The target was a halobacterial response regulator, annotated with CheY-like receiver, AAA-type ATPase and DNA-binding domains. The sequence modelled was: MATSSIDEPRVLIVDDEEPIADLYQHHLSDSYDVRKGYGGEEALEKVDETVDVVLLDRRMPDLSGDEVLTRIRAKDFDCRVVMVTAVNPEADIVEMPFDDYLNKPVEKDTLLDAVAHQLTVRSTARRFRN

The starting binder was a nanobody, numbered sequentially here rather than by an antibody scheme: EVQLVESGGGLVQPGGSLRLSCAASGFTISDYVMAWFRQAPGKEREGVSGIIVSDGNTYYADSVKGRFTISSDNAKNTVYLQMNSLRPEDTAVYYCARFDKDDYYNPDDDDYGYWGKGTLVTVSS

Here is the predicted structure of the unmutated complex.
Amino acid sequence: MATSSIDEPRVLIVDDEEPIADLYQHHLSDSYDVRKGYGGEEALEKVDETVDVVLLDRRMPDLSGDEVLTRIRAKDFDCRVVMVTAVNPEADIVEMPFDDYLNKPVEKDTLLDAVAHQLTVRSTARRFRN
Amino acid sequence: EVQLVESGGGLVQPGGSLRLSCAASGFTISDYVMAWFRQAPGKEREGVSGIIVSDGNTYYADSVKGRFTISSDNAKNTVYLQMNSLRPEDTAVYYCARFDKDDYYNPDDDDYGYWGKGTLVTVSS
Repeated sequence: MATSSIDEPRVLIVDDEEPIADLYQHHLSDSYDVRKGYGGEEALEKVDETVDVVLLDRRMPDLSGDEVLTRIRAKDFDCRVVMVTAVNPEADIVEMPFDDYLNKPVEKDTLLDAVAHQLTVRSTARRFRN
Repeated sequence: EVQLVESGGGLVQPGGSLRLSCAASGFTISDYVMAWFRQAPGKEREGVSGIIVSDGNTYYADSVKGRFTISSDNAKNTVYLQMNSLRPEDTAVYYCARFDKDDYYNPDDDDYGYWGKGTLVTVSS
């Protein structure tokens, strides 16, 4: 039985601003299997064990990215979470369990490099799990 | 020509320490993931420790966490494994390996890595 995990790493983009999510999808689609959520509740519906990287907007009207991150970590998924935000990080964001963070606006090459780095980190970590 | 040359193996008592070296030539280690694997007699090869040299992120098997430390010296193009509090179950041939950063496939397939010849570590009273 064929599975989608053989073809490309899967990236979930979460941003309530649809033009931004669409732009990121356009940047990433040549390299990755891209899935989109336009809010925090939709993110939680679409995240599962097949998602390798989540690009997560911090400020969303239904559930904040901070709340979504907390719930993703409670489910113990093996995905990397990159917070994407328009504001400079404060000391409290540094203590949250995200894997990386990017300031908006994010250029194409910066986005590609951040995703590739997180995939390298995750694949490397997997080589040393018992 | 790409080469990985391990050294520093030997016989050591339980509780002792050894430092393994992996001298790389033919490529720049900072462009790669560098790793140590080991194979005990009659067992499959298993991952011990890894480092993404460019950013310094390190990885350890649960069985060696807190006892082993991987590091790199980019000027010498060399990766090290400091092994402390050695136990008899650490007895194995230790291999240095190189992996491409964009290799996201199943890590059990060692055909994708470049491997040294190994150095024997024996932990025995």

The site centred on the target's C-terminal helical stretch. The binder's CDR2 lay along it from H117 to F128, while CDR3 met target T120, L119, R126, R127 and the loop residue P9. All structures and binding outcomes were computed, not measured. Each design altered the working design, the best one up to that point.

## Design 1: G50V

G50, in the binder's CDR2, grazed target F128. Valine was predicted to be severely damaging and was dropped. No reliable binding pose emerged, possibly because a branched side chain did not fit where glycine had been.

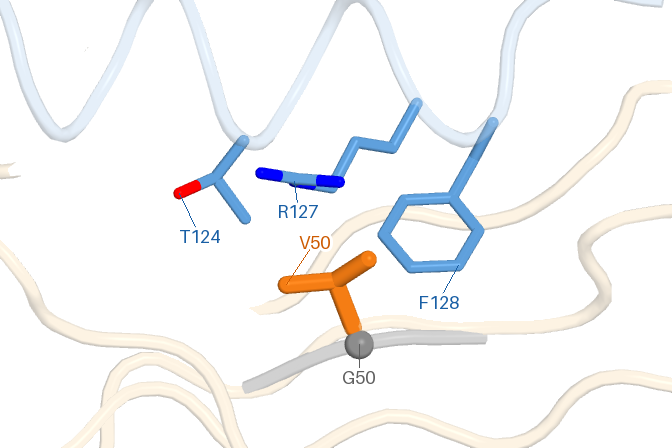
G50V overlaid on the earlier pose, with the old residue gray, the new one orange and target T124, R127 and F128 blue. These views use one predicted model apiece and draw its polar contacts as dashes; the text goes by what most predictions agree on, which may be fewer bonds.

## Design 2: V33Y+Y104I

In the binder, V33 of CDR1 brushed target T120 and T124, and Y104 of CDR3 rested against target P9 and L119. Predicted binding was far weaker, so neither change was kept. The complex could not be modelled confidently. Crowding at 33, loss of the ring at 104, or both could have been responsible.

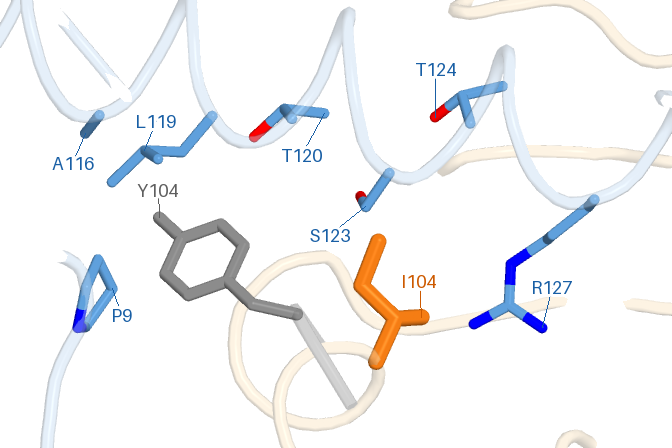
Y104I overlaid on the earlier pose, near target P9, L119 and T120.

## Design 3: Y59F

Y59 in CDR2 lay against target T124, A125 and F128. Removing its hydroxyl gave a better predicted binder, which became the working design. F59 kept those partners and added target V121, although binder I52 stopped packing against target T124, as did binder D62 against target N130. This largely nonpolar patch probably suited a purely hydrophobic ring.

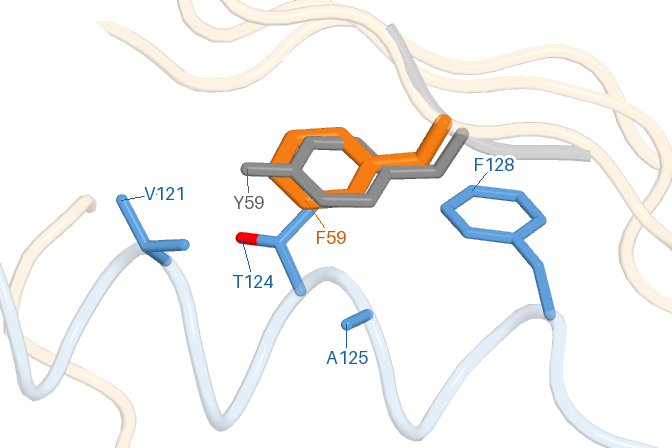
Y59F beside target V121, T124, A125 and F128.

## Design 4: A35G+P107S

A35 in CDR1 contacted target F128, and P107 in CDR3 leaned on target R126. The pair was predicted to be advantageous and was carried forward. G35 only grazed F128, and S107 had no stable target partner. However, binder F37 and I52 gained packing against target F128 and T124 respectively, and binder Y105 hydrogen-bonded to target D52. Extra room or loop flexibility may have let neighbours settle, but neither change could be credited alone.

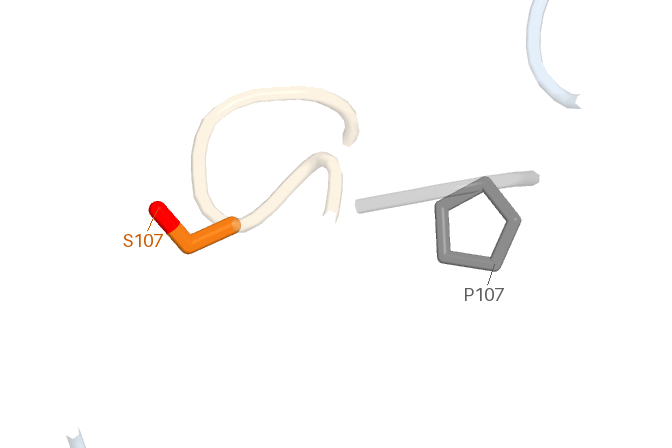
P107S, with the earlier binder overlaid on the new pose and no target residue close enough to draw.

## Design 5: D103G

D103 in CDR3 formed a salt bridge with target R127. Glycine was expected to reduce affinity and was rejected. It made no lasting target contact, binder N106 lost hydrogen bonds to target S123 and R127, and binder Y104 left target T120. The charge pair probably helped position the surrounding loop.

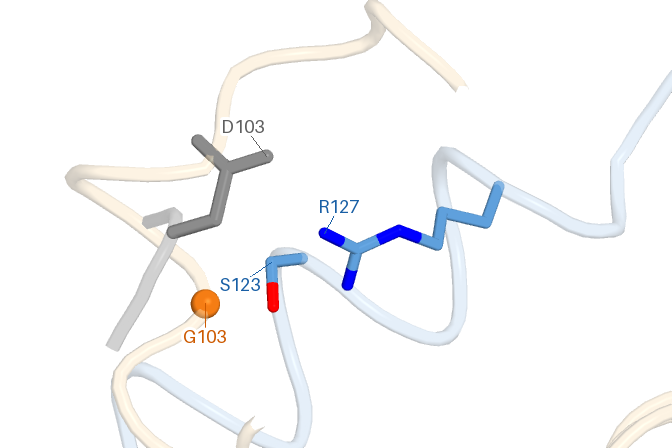
D103G near target S123 and R127.

## Design 6: F99M

F99 in CDR3 packed against target R127. Methionine made a much poorer predicted binder, so phenylalanine stayed. M99 had no steady partner, binder K101 lost its hold on target T120, and the binder's D103 salt bridge disappeared. A flat ring may have supported the arginine in a way that a flexible chain could not.

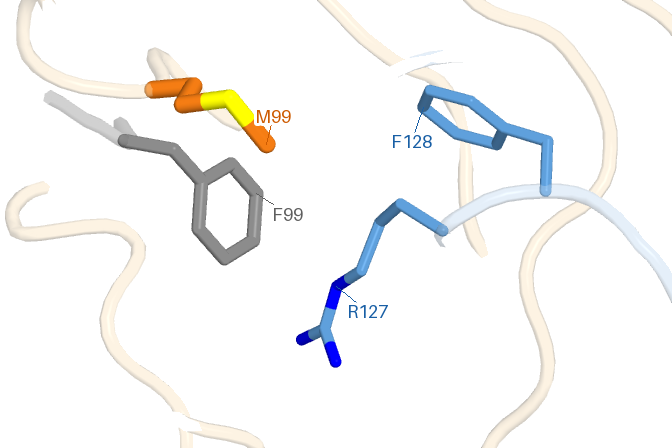
F99M beside target R127 and F128.

## Design 7: V33I+D103S

Binder V33 lightly touched target T120, T124 and F128, while binder D103 paired with target R127. Predicted binding was weaker, and both changes were discarded. I33 packed against T120 and S103 hydrogen-bonded to R127, but binder Y105 and N106 lost their hydrogen bonds to the target. Losing the negative charge was a plausible cause, as in design 5, though isoleucine's effect was not isolated.

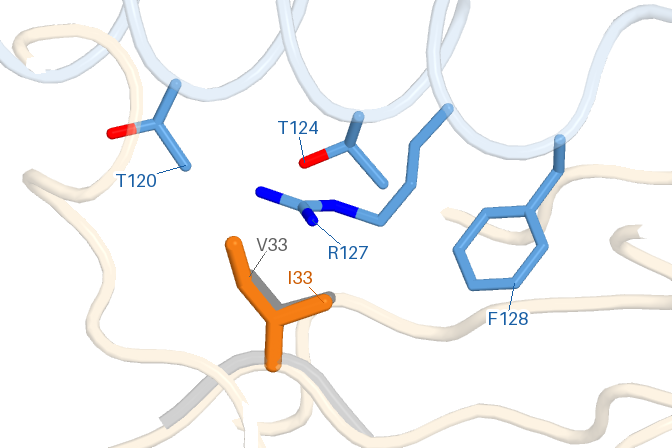
V33I among target T120, T124, R127 and F128.

## Design 8: K101S

K101 in CDR3 held target T120 through packing and a backbone hydrogen bond. Serine was expected to reduce affinity sharply and was not adopted. The backbone bond survived, but the packing vanished, along with contacts from binder Y104, Y105 and N106. Lysine's long hydrocarbon stem probably mattered, since no salt bridge was involved.

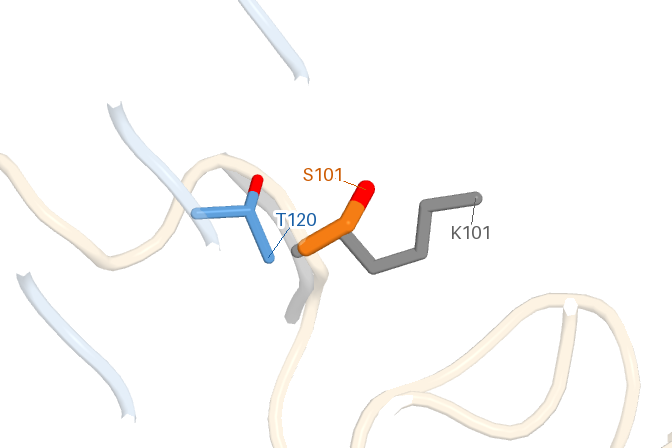
K101S next to target T120.

## Design 9: I52N

I52 in CDR2 sat against target T120, V121 and T124. The change was predicted to be highly damaging, and isoleucine remained. N52 merely skimmed T120, and binder F37 lost its packing against target R127. A polar amide was probably a poor match for the methyl groups of this patch.

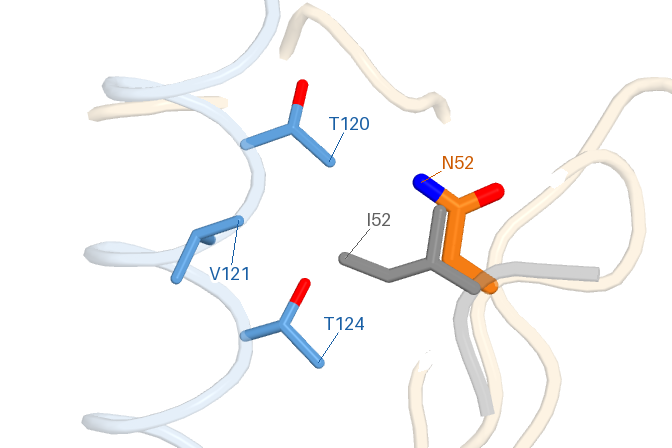
I52N facing target T120, V121 and T124.

## Design 10: G50N

Binder G50 made only glancing contact with target F128. With asparagine, predicted binding was far weaker, and the working design stood. As with valine, no dependable pose was found. Similar results from a polar and a nonpolar side chain suggested a lack of space.

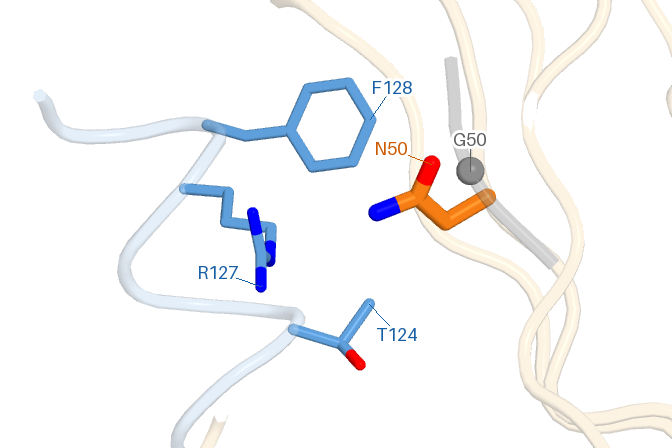
G50N overlaid on the earlier pose, near target T124, R127 and F128.

## Design 11: Y104R

Binder Y104 lay against target P9, L119 and T120. Arginine produced a far poorer predicted binder and was set aside. Of those partners it retained only P9, and binder Y105 and N106 lost their hydrogen bonds to the target. A charged, flexible chain seemed unable to replace the ring on this mostly hydrophobic surface.

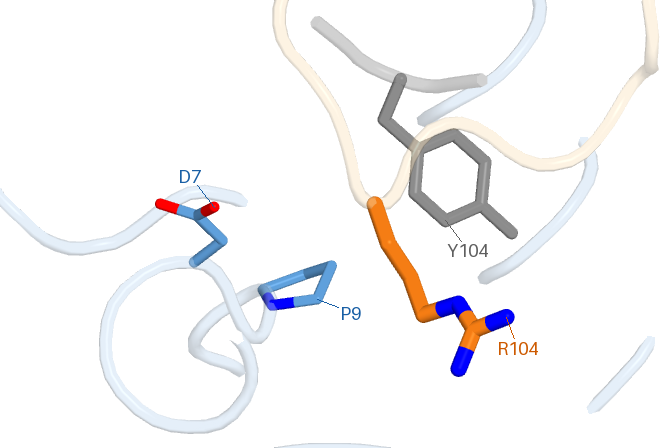
Y104R near target D7 and P9, with the earlier binder overlaid on the new pose.

## Design 12: D55Y

D55 in CDR2 hydrogen-bonded to target H117. Tyrosine was expected to enhance affinity and joined the working design. Y55 packed against target H117 and D113 and hydrogen-bonded to the latter, while binder N57 took up a hydrogen bond to H117. The longer, neutral side chain probably helped by reaching an acidic residue that aspartate would tend to repel.

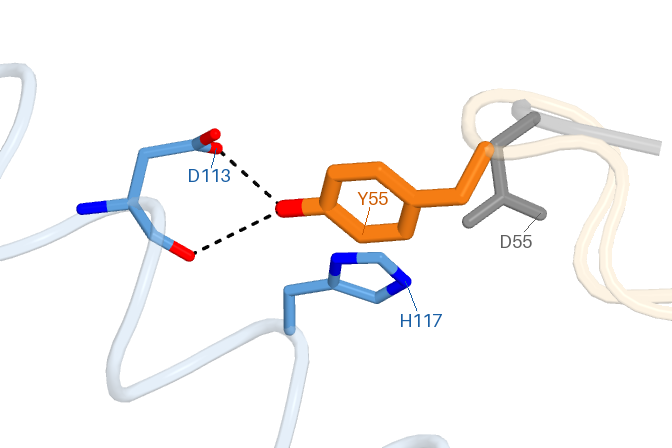
D55Y beside target D113 and H117.

## Design 13: V33A

Binder V33 was in marginal contact with target T120 and T124. Alanine weakened predicted binding and was not kept. It brushed the same residues, but binder F37, K101 and N106 lost contacts with target R127, T120 and S123 respectively. Valine may have braced neighbouring parts of the binder.

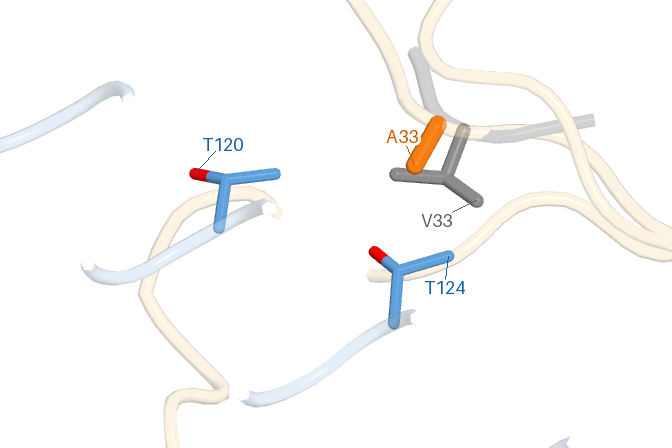
V33A near target T120 and T124.

## Design 14: F59Y

Binder F59 covered target V121, T124, A125 and F128. Restoring tyrosine was predicted to be damaging, so F59 stayed. The V121 contact disappeared, mirroring design 3 and supporting the inference that the hydroxyl hindered a close fit.

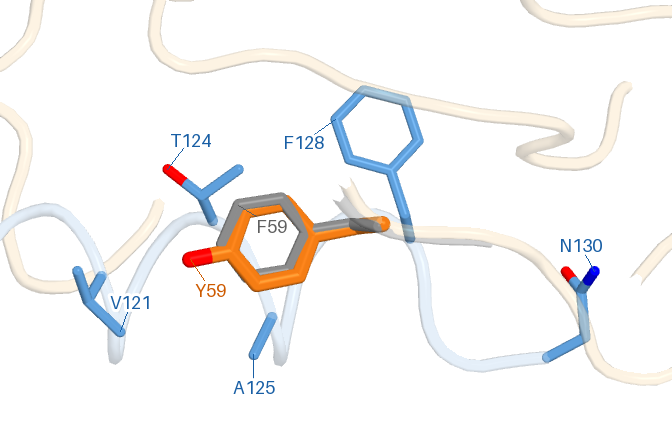
F59Y with target V121, T124, A125, F128 and N130.

## Design 15: Y104L

In the working design, Y104 contacted target P9 and L119. Leucine was expected to reduce affinity greatly and was rejected. L104 lay against target R127 instead, binder D110 replaced D103 in the salt bridge, and binder K101 and N106 lost hydrogen bonds. The loop apparently rearranged, suggesting that hydrophobicity alone could not hold position 104 in place.

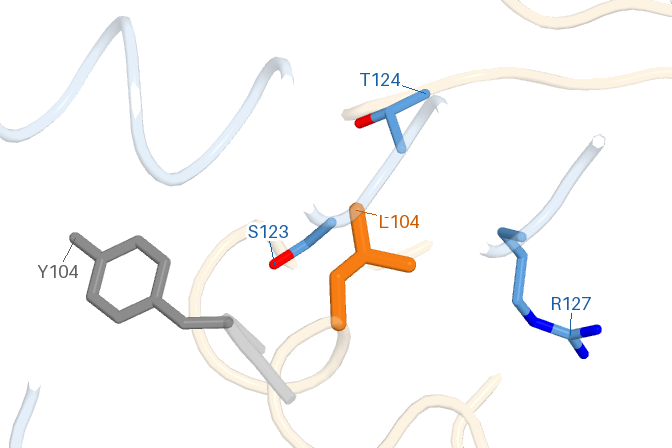
Y104L near target S123, T124 and R127, with the earlier binder overlaid on the new pose.

## Design 16: Y112S

Y112 in CDR3 had no persistent target contact. Serine was predicted to be tolerated, with no clear gain, and the working design was unchanged. S112 hydrogen-bonded to target R127, and binder S107 engaged target S123, R126 and R127, while binder F37 and N106 lost contacts. The gains and losses may have cancelled.

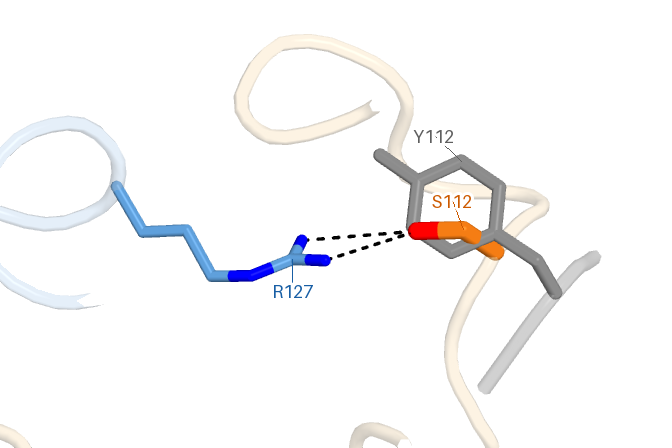
Y112S beside target R127.

## What the predictions favored

The best design carried A35G+D55Y+Y59F+P107S and was a far better predicted binder than the start: EVQLVESGGGLVQPGGSLRLSCAASGFTISDYVMGWFRQAPGKEREGVSGIIVSYGNTFYADSVKGRFTISSDNAKNTVYLQMNSLRPEDTAVYYCARFDKDDYYNSDDDDYGYWGKGTLVTVSS

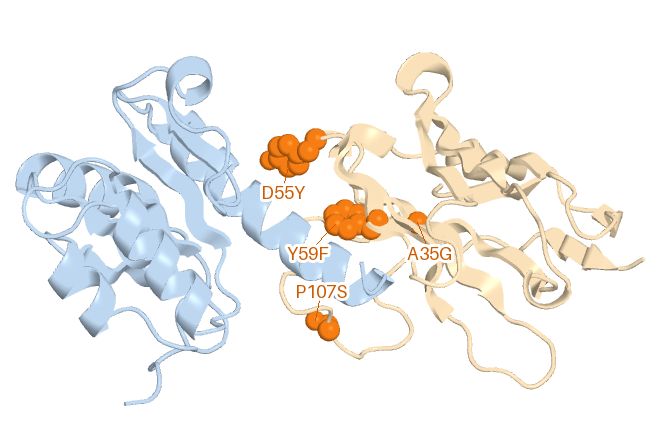
The final complex, with the target pale blue, the binder pale orange and the changed side chains as orange spheres.

Along the target helix, the predictions favored nonpolar side chains in CDR2: isoleucine at 52 and phenylalanine at 59, together covering target T120, V121, T124, A125 and F128. Tyrosine at binder position 55 extended the interface to target D113, with binder N57 bonding to target H117.

In CDR3, they favored an aromatic F99 and an acidic D103 around target R127, the long K101 against target T120, and the ring of Y104 on target P9 and L119. Binder F37, Y105 and N106 added contacts that often faded in poorer predicted binders. Valine was the preferred residue of those tried at binder position 33, and G35 and S107 were favored as a pair.

The predictions argued against adding bulk at binder position 50, adding polarity at 52 or 59, shortening 33 or 101, neutralizing 103, or giving up the rings at 99 and 104.